# Editing a minibinder against a DUF2255 family protein

The target was a DUF2255 family protein from a Chloroflexota bacterium, and the starting design was a helical minibinder of 74 residues. Every structure and effect described here came from prediction, not measurement.

Target sequence: MEIETVSRDGVVHRTIIWIVADDRDAHVRSVRGARGRWYRELRDRPEGALILAGNRVPVRGVAASDAASIELVSDLLRAKYGHRSAASTESMLTPETLPTTLRLEPA

Starting design: SLSERLPALLRALRRARANPGASRETIRRIYREIGRVLKVLPDKEAAFRFVRRLASSDDADELRLALEALAQEQ

In silico complex, binder last:
Amino acid sequence: MEIETVSRDGVVHRTIIWIVADDRDAHVRSVRGARGRWYRELRDRPEGALILAGNRVPVRGVAASDAASIELVSDLLRAKYGHRSAASTESMLTPETLPTTLRLEPA
Amino acid sequence: SLSERLPALLRALRRARANPGASRETIRRIYREIGRVLKVLPDKEAAFRFVRRLASSDDADELRLALEALAQEQ
Repeated sequence: MEIETVSRDGVVHRTIIWIVADDRDAHVRSVRGARGRWYRELRDRPEGALILAGNRVPVRGVAASDAASIELVSDLLRAKYGHRSAASTESMLTPETLPTTLRLEPA
Repeated sequence: SLSERLPALLRALRRARANPGASRETIRRIYREIGRVLKVLPDKEAAFRFVRRLASSDDADELRLALEALAQEQ
């Protein structure tokens, strides 16, 4: 799945992301931490979109960097990806990635 | 009805993802049909709920896309 974000100059970017969800919420996290372009753009302009099968699903990115949300998302990442890609999953669990945890809400 | 199509498409996608011999074309066809349904859904929250349910499942295509995204971030 891709996330669509917009730069301050109005340039539209689409980036492949890891998304995790439970019965209540969907979350994303930047593997590059705070330097990730999609994370910076969505933090600056929270109106973005998920791109699925050529369709935009509008979302807002909301900070979810409290300890409970960070741990929930880390558990979801381990459950979804951990057994198939342990090394890549661990790269999503480093201290620099944790504060980039965002909840996606319908826009 | 739209209420029956989305659960059926999700089941078809899970079945295709669980089959190690599933072709990329089969998975693409399912994603194209998902796209057609998303285009005609009556509200944005219904579309988001479907995407959230899709994202909660383990699948090979999302893992492959995530690995490609990590490589691109290098």

The binder's third helix lay across the target's strands. Its Phe48 rested on target Val59, Leu104, Glu105 and Pro106, while its Arg52 hydrogen-bonded to the backbone of target Asp22 and Asp23. From the second helix, binder Tyr31, Ile34 and Leu38 surrounded target Leu52. Each variant was compared with the parent, the best design up to that point.

## 1. F48K/F50H

The F48K/F50H variant was predicted to bind far less well than the parent. Binder Phe50 had no stable target contact, but Phe48 had covered a largely nonpolar patch, which probably suited a charged lysine poorly. The variant could not be placed reliably, and both edits were dropped.

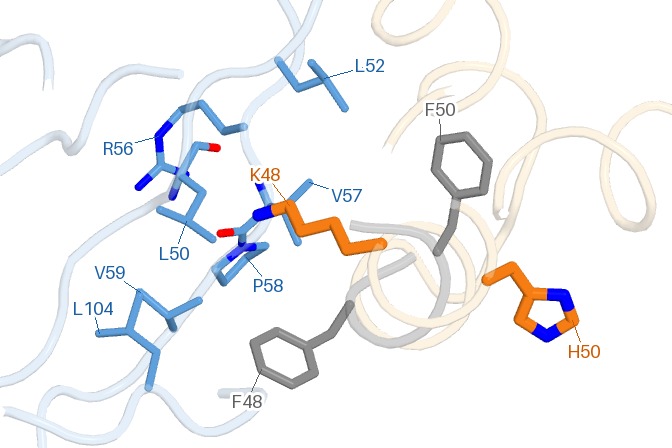
F48K/F50H laid onto the parent's pose near target Val57, Val59 and Leu104, with old side chains gray, new ones orange and target residues blue. Each close-up shows one of several predicted models, with close polar atoms joined by dashes; some don't hold up in repeat predictions, and the text doesn't count them.

## 2. V51H/E62V

V51H/E62V sharply reduced predicted affinity and left the binding mode uncertain. Binder Val51 had sat against target Met1 and Val57, where a larger, polar histidine may not have fitted. Binder Glu62 had only grazed target Met1 and Lys80. The parent stayed.

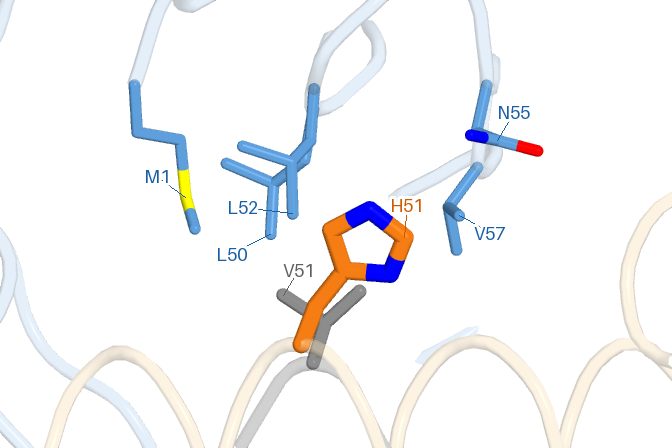
V51H beside target Met1, Leu52 and Val57.

## 3. S56I/E73D

S56I/E73D was a neutral change for modelled binding and was not kept. Binder Ile56 added target Asp22 to the serine's Ala21 contact, while Asp73 lost a faint contact with target Thr15. The pose shifted, with binder Leu67 and Leu70 replacing Tyr31, Ile34 and Leu38 on target Leu52, so gains and losses may have cancelled.

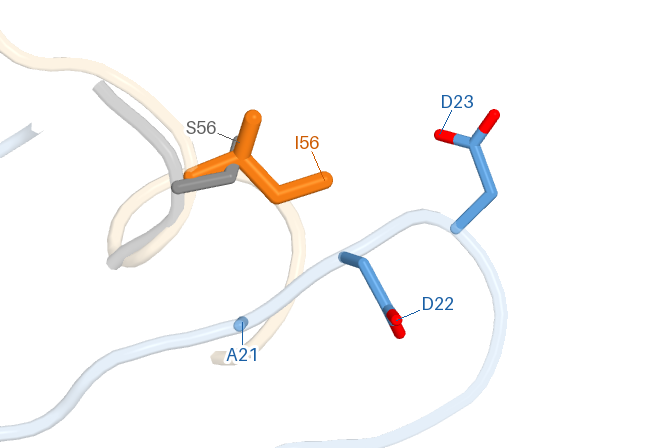
S56I beside target Ala21, Asp22 and Asp23.

## 4. F48L/L54V

As a pair, F48L/L54V appeared to disfavor binding in the prediction, and the pair was dropped. No dependable pose emerged. Leucine kept binder position 48 hydrophobic but perhaps covered less than the ring had. Valine, which suits helices less well, replaced a binder leucine that just reached target Leu52.

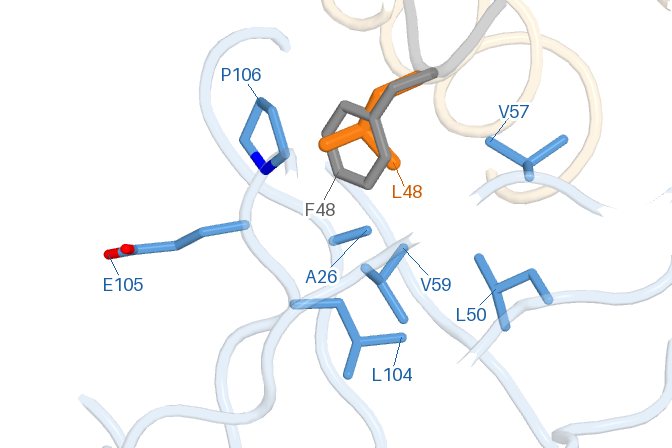
F48L near target Val59, Leu104 and Pro106.

## 5. R52H/L67A

With R52H/L67A, the binder was expected to grip the target worse, and its placement became unclear. Histidine was probably too short to reproduce binder Arg52's hydrogen bonds to the acidic target loop at Asp22 and Asp23. Binder Leu67 had merely brushed target Ser85. Neither edit was retained.

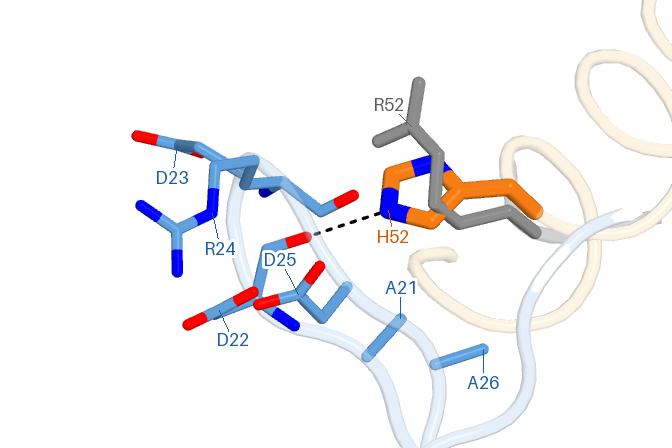
R52H beside the target stretch from Ala21 to Ala26.

## 6. F48V/A66M

According to the model, F48V/A66M greatly decreased binding, with no trustworthy pose, so the parent stood. A small valine was unlikely to span the surface under binder Phe48. Methionine also added bulk in a binder loop, where Ala66 had lightly touched target Ile16 and Trp18.

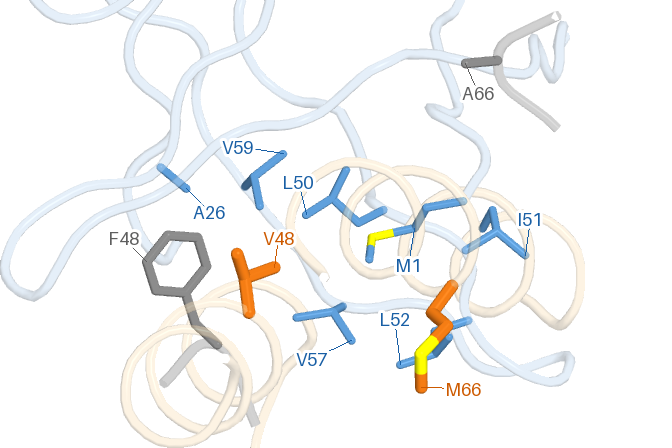
F48V/A66M laid onto the parent's pose, with target Leu50, Val57 and Val59 among the residues drawn.

## 7. K44H/F48M

The K44H/F48M variant underperformed the parent in predicted binding and was set aside, its pose unresolved. Binder Lys44 had lain against target Pro58 and Ala107. Flexible methionine, like the other replacements for binder Phe48, lacked a flat aromatic face, although a second edit accompanied it in every case.

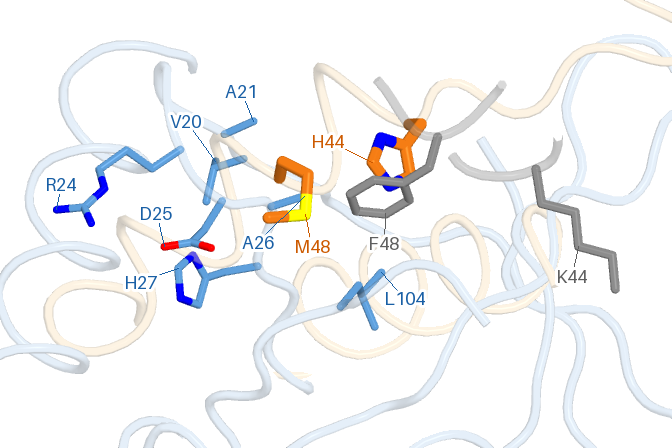
K44H/F48M laid onto the parent's pose, with target Arg24, Asp25 and Leu104 among the residues drawn.

## 8. L54T/Q72I

L54T/Q72I lowered computed affinity substantially, gave no clear pose and was discarded. Binder Leu54 had scarcely met target Leu52, and binder Gln72 had no lasting contact, so the contacts explained little. Threonine may have unsettled the third helix.

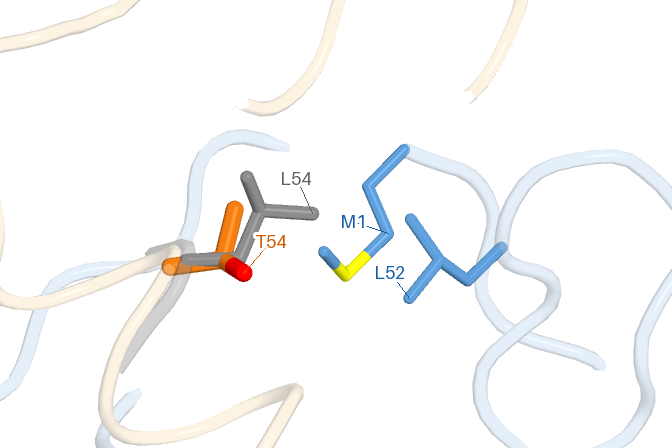
L54T near target Met1 and Leu52.

## 9. F50Y/D58W

F50Y/D58W was a setback for predicted binding and was not carried forward. Binder Asp58 had been at the edge of target Lys80 and Arg84, while Phe50 had no regular target partner. Tryptophan's bulk or tyrosine's hydroxyl may have been awkward, but without a reliable pose the cause stayed open.

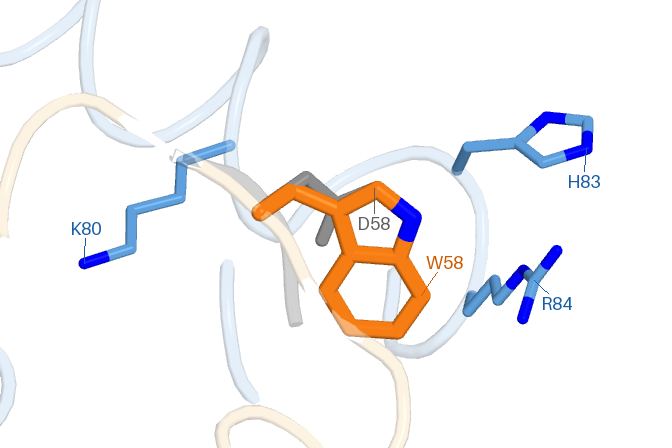
D58W near target Lys80, His83 and Arg84.

## 10. K39L/S56L

Together, K39L/S56L appeared to disfavor modelled binding strongly, leaving the pose in doubt and the parent in place. Binder Lys39 had skimmed target Asn55, and binder Ser56 had rested on target Ala21. Isoleucine had been tolerated at 56, albeit in a shifted pose, so size alone was no clear explanation.

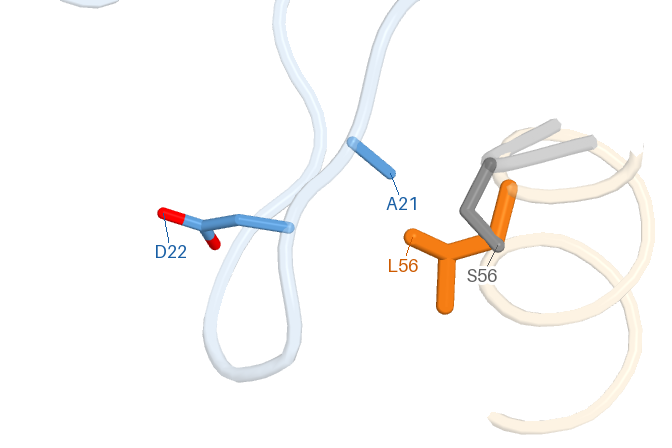
S56L beside target Ala21 and Asp22.

## 11. E68T/E73P

With E68T/E73P, the binder was predicted to grip better, and this variant became the parent. Binder Glu73 had hardly reached target Thr15, whereas Pro73 settled against target Trp18, Val31 and Met92, a hydrophobic group that plausibly suited its ring. Binder position 68 had no stable contact before or after. Elsewhere, binder Tyr31 gained target Ala53, and binder Ile34 left target Leu52.

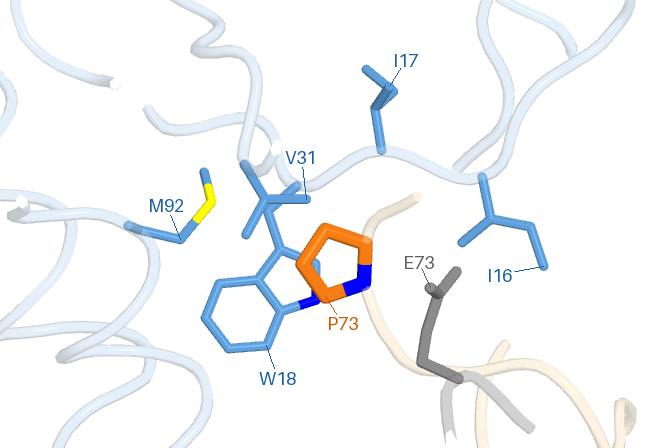
E73P near target Trp18, Val31 and Met92, with the old binder laid onto the new pose.

## 12. L54A/Q72E

The model indicated that L54A/Q72E greatly decreased binding, and it yielded no firm pose. In this parent, binder Leu54 packed against target Leu52, and binder Gln72 hydrogen-bonded to target Ser88. Alanine probably gave up that packing, while glutamate replaced a neutral amide with a charge. Both were dropped.

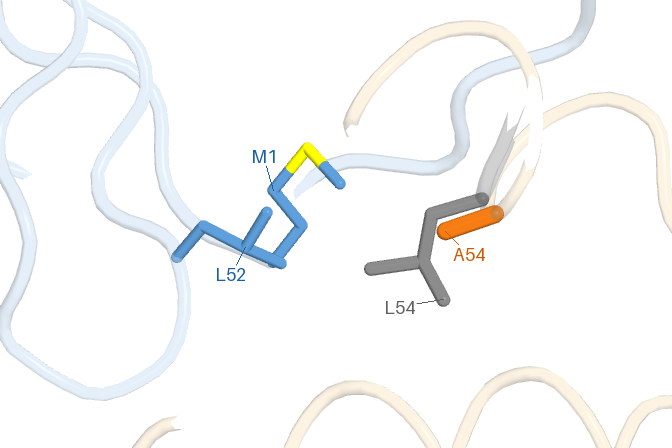
L54A near target Met1 and Leu52.

## 13. E45L/L67G

The E45L/L67G variant far outperformed the parent in predicted binding and replaced it. Binder Leu45 met target Pro106 as the glutamate had, but offered a nonpolar surface to the ring. Binder position 67 made no consistent contact either way, though glycine's flexibility may have helped binder Leu70 reach target Trp18, a new contact. The two contributions could not be separated.

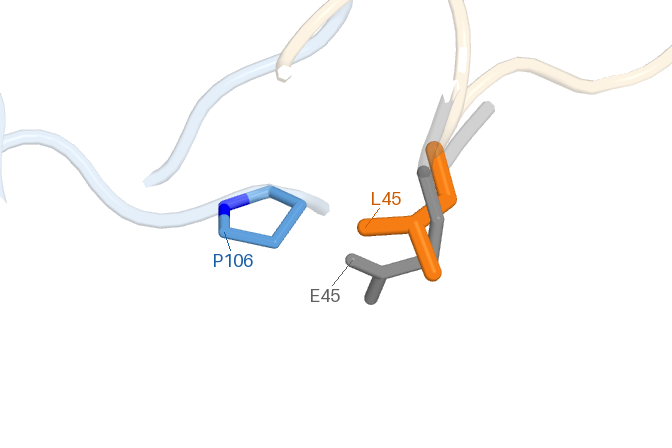
E45L beside target Pro106.

## 14. S56A/L63S

S56A/L63S was affinity-neutral in the model and was not adopted. Binder Ala56 kept the contact with target Ala21 and added Asp22, suggesting that the serine hydroxyl was dispensable. Binder Leu63, initially against target Tyr81 and Arg84, no longer had a stable contact, and serine made none.

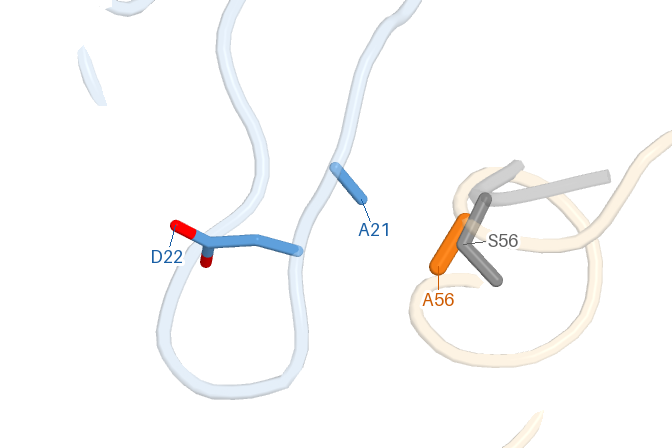
S56A beside target Ala21 and Asp22.

## 15. Y31W/D58I

Y31W/D58I was an improvement for predicted binding and became the parent. Binder Tyr31 had by then only brushed target Leu52 and Ala53, and the larger tryptophan ring packed against both. At binder position 58, marginal contacts with target Lys80 and Arg84 gave way to a backbone hydrogen bond to Lys80, so any benefit from isoleucine may have come through loop positioning.

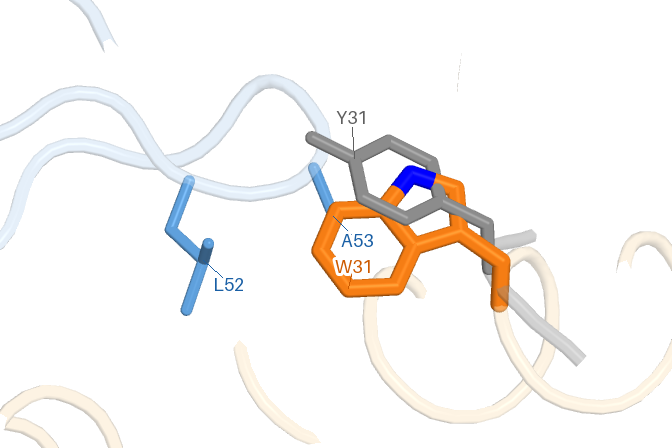
Y31W beside target Leu52 and Ala53.

## 16. P7D/V51A/S56A/D61N

As a set, P7D/V51A/S56A/D61N appeared to favor computed binding, and all four edits were kept. Binder Ala51 retained target Met1 but gave up Leu52 and Val57, while binder Ala56 firmed up a faint contact with target Ala21. Smaller side chains perhaps let the helix sit closer.

Binder Asn61 preserved the aspartate's hydrogen bond to the backbone of target Met1, packed against that residue, and added a bond to the Ile17 backbone, plausibly because an amide can donate as well as accept. Binder position 7 had no steady target contact in either form. No single edit could be credited.

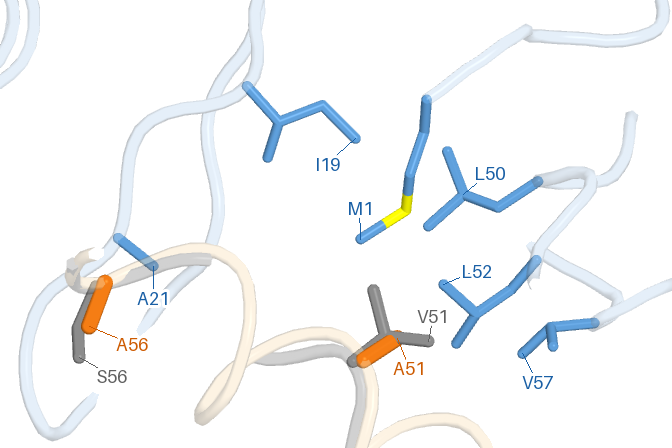
V51A/S56A near target Met1, Ala21, Leu52 and Val57.

## The final design and what the target favored

The best design came from variant 16 and carried P7D/Y31W/E45L/V51A/S56A/D58I/D61N/L67G/E68T/E73P. It was predicted to bind far better than the starting design, with a confidently modelled interface.

Final design: SLSERLDALLRALRRARANPGASRETIRRIWREIGRVLKVLPDKLAAFRFARRLAASIDANELRLAGTALAQPQ

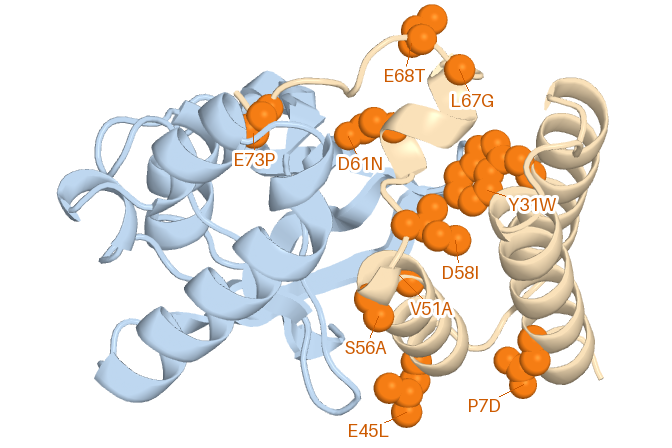
The whole final complex, with the target pale blue, the binder pale orange and side chains that differ from the start as orange spheres.

The predictions favored a hydrophobic binder face: phenylalanine at 48 over target Val59 and Leu104, leucine at 45 on target Pro106, and tryptophan at 31 with leucine at 38 around target Leu52. Near the binder's end, Leu70 and Pro73 covered target Trp18. Small alanines suited binder positions 51 and 56.

The favored polar side chains were binder Arg52 and Asn61, both bonding to target backbone, Glu62 in a salt bridge with target Arg84, and Gln72 bonding to target Ser88.

Because edits always came in groups, the cautions were inferences. The predictions argued against removing the ring at binder position 48, shortening Arg52 or Leu54, replacing Gln72, and introducing histidine at 51 or tryptophan at 58.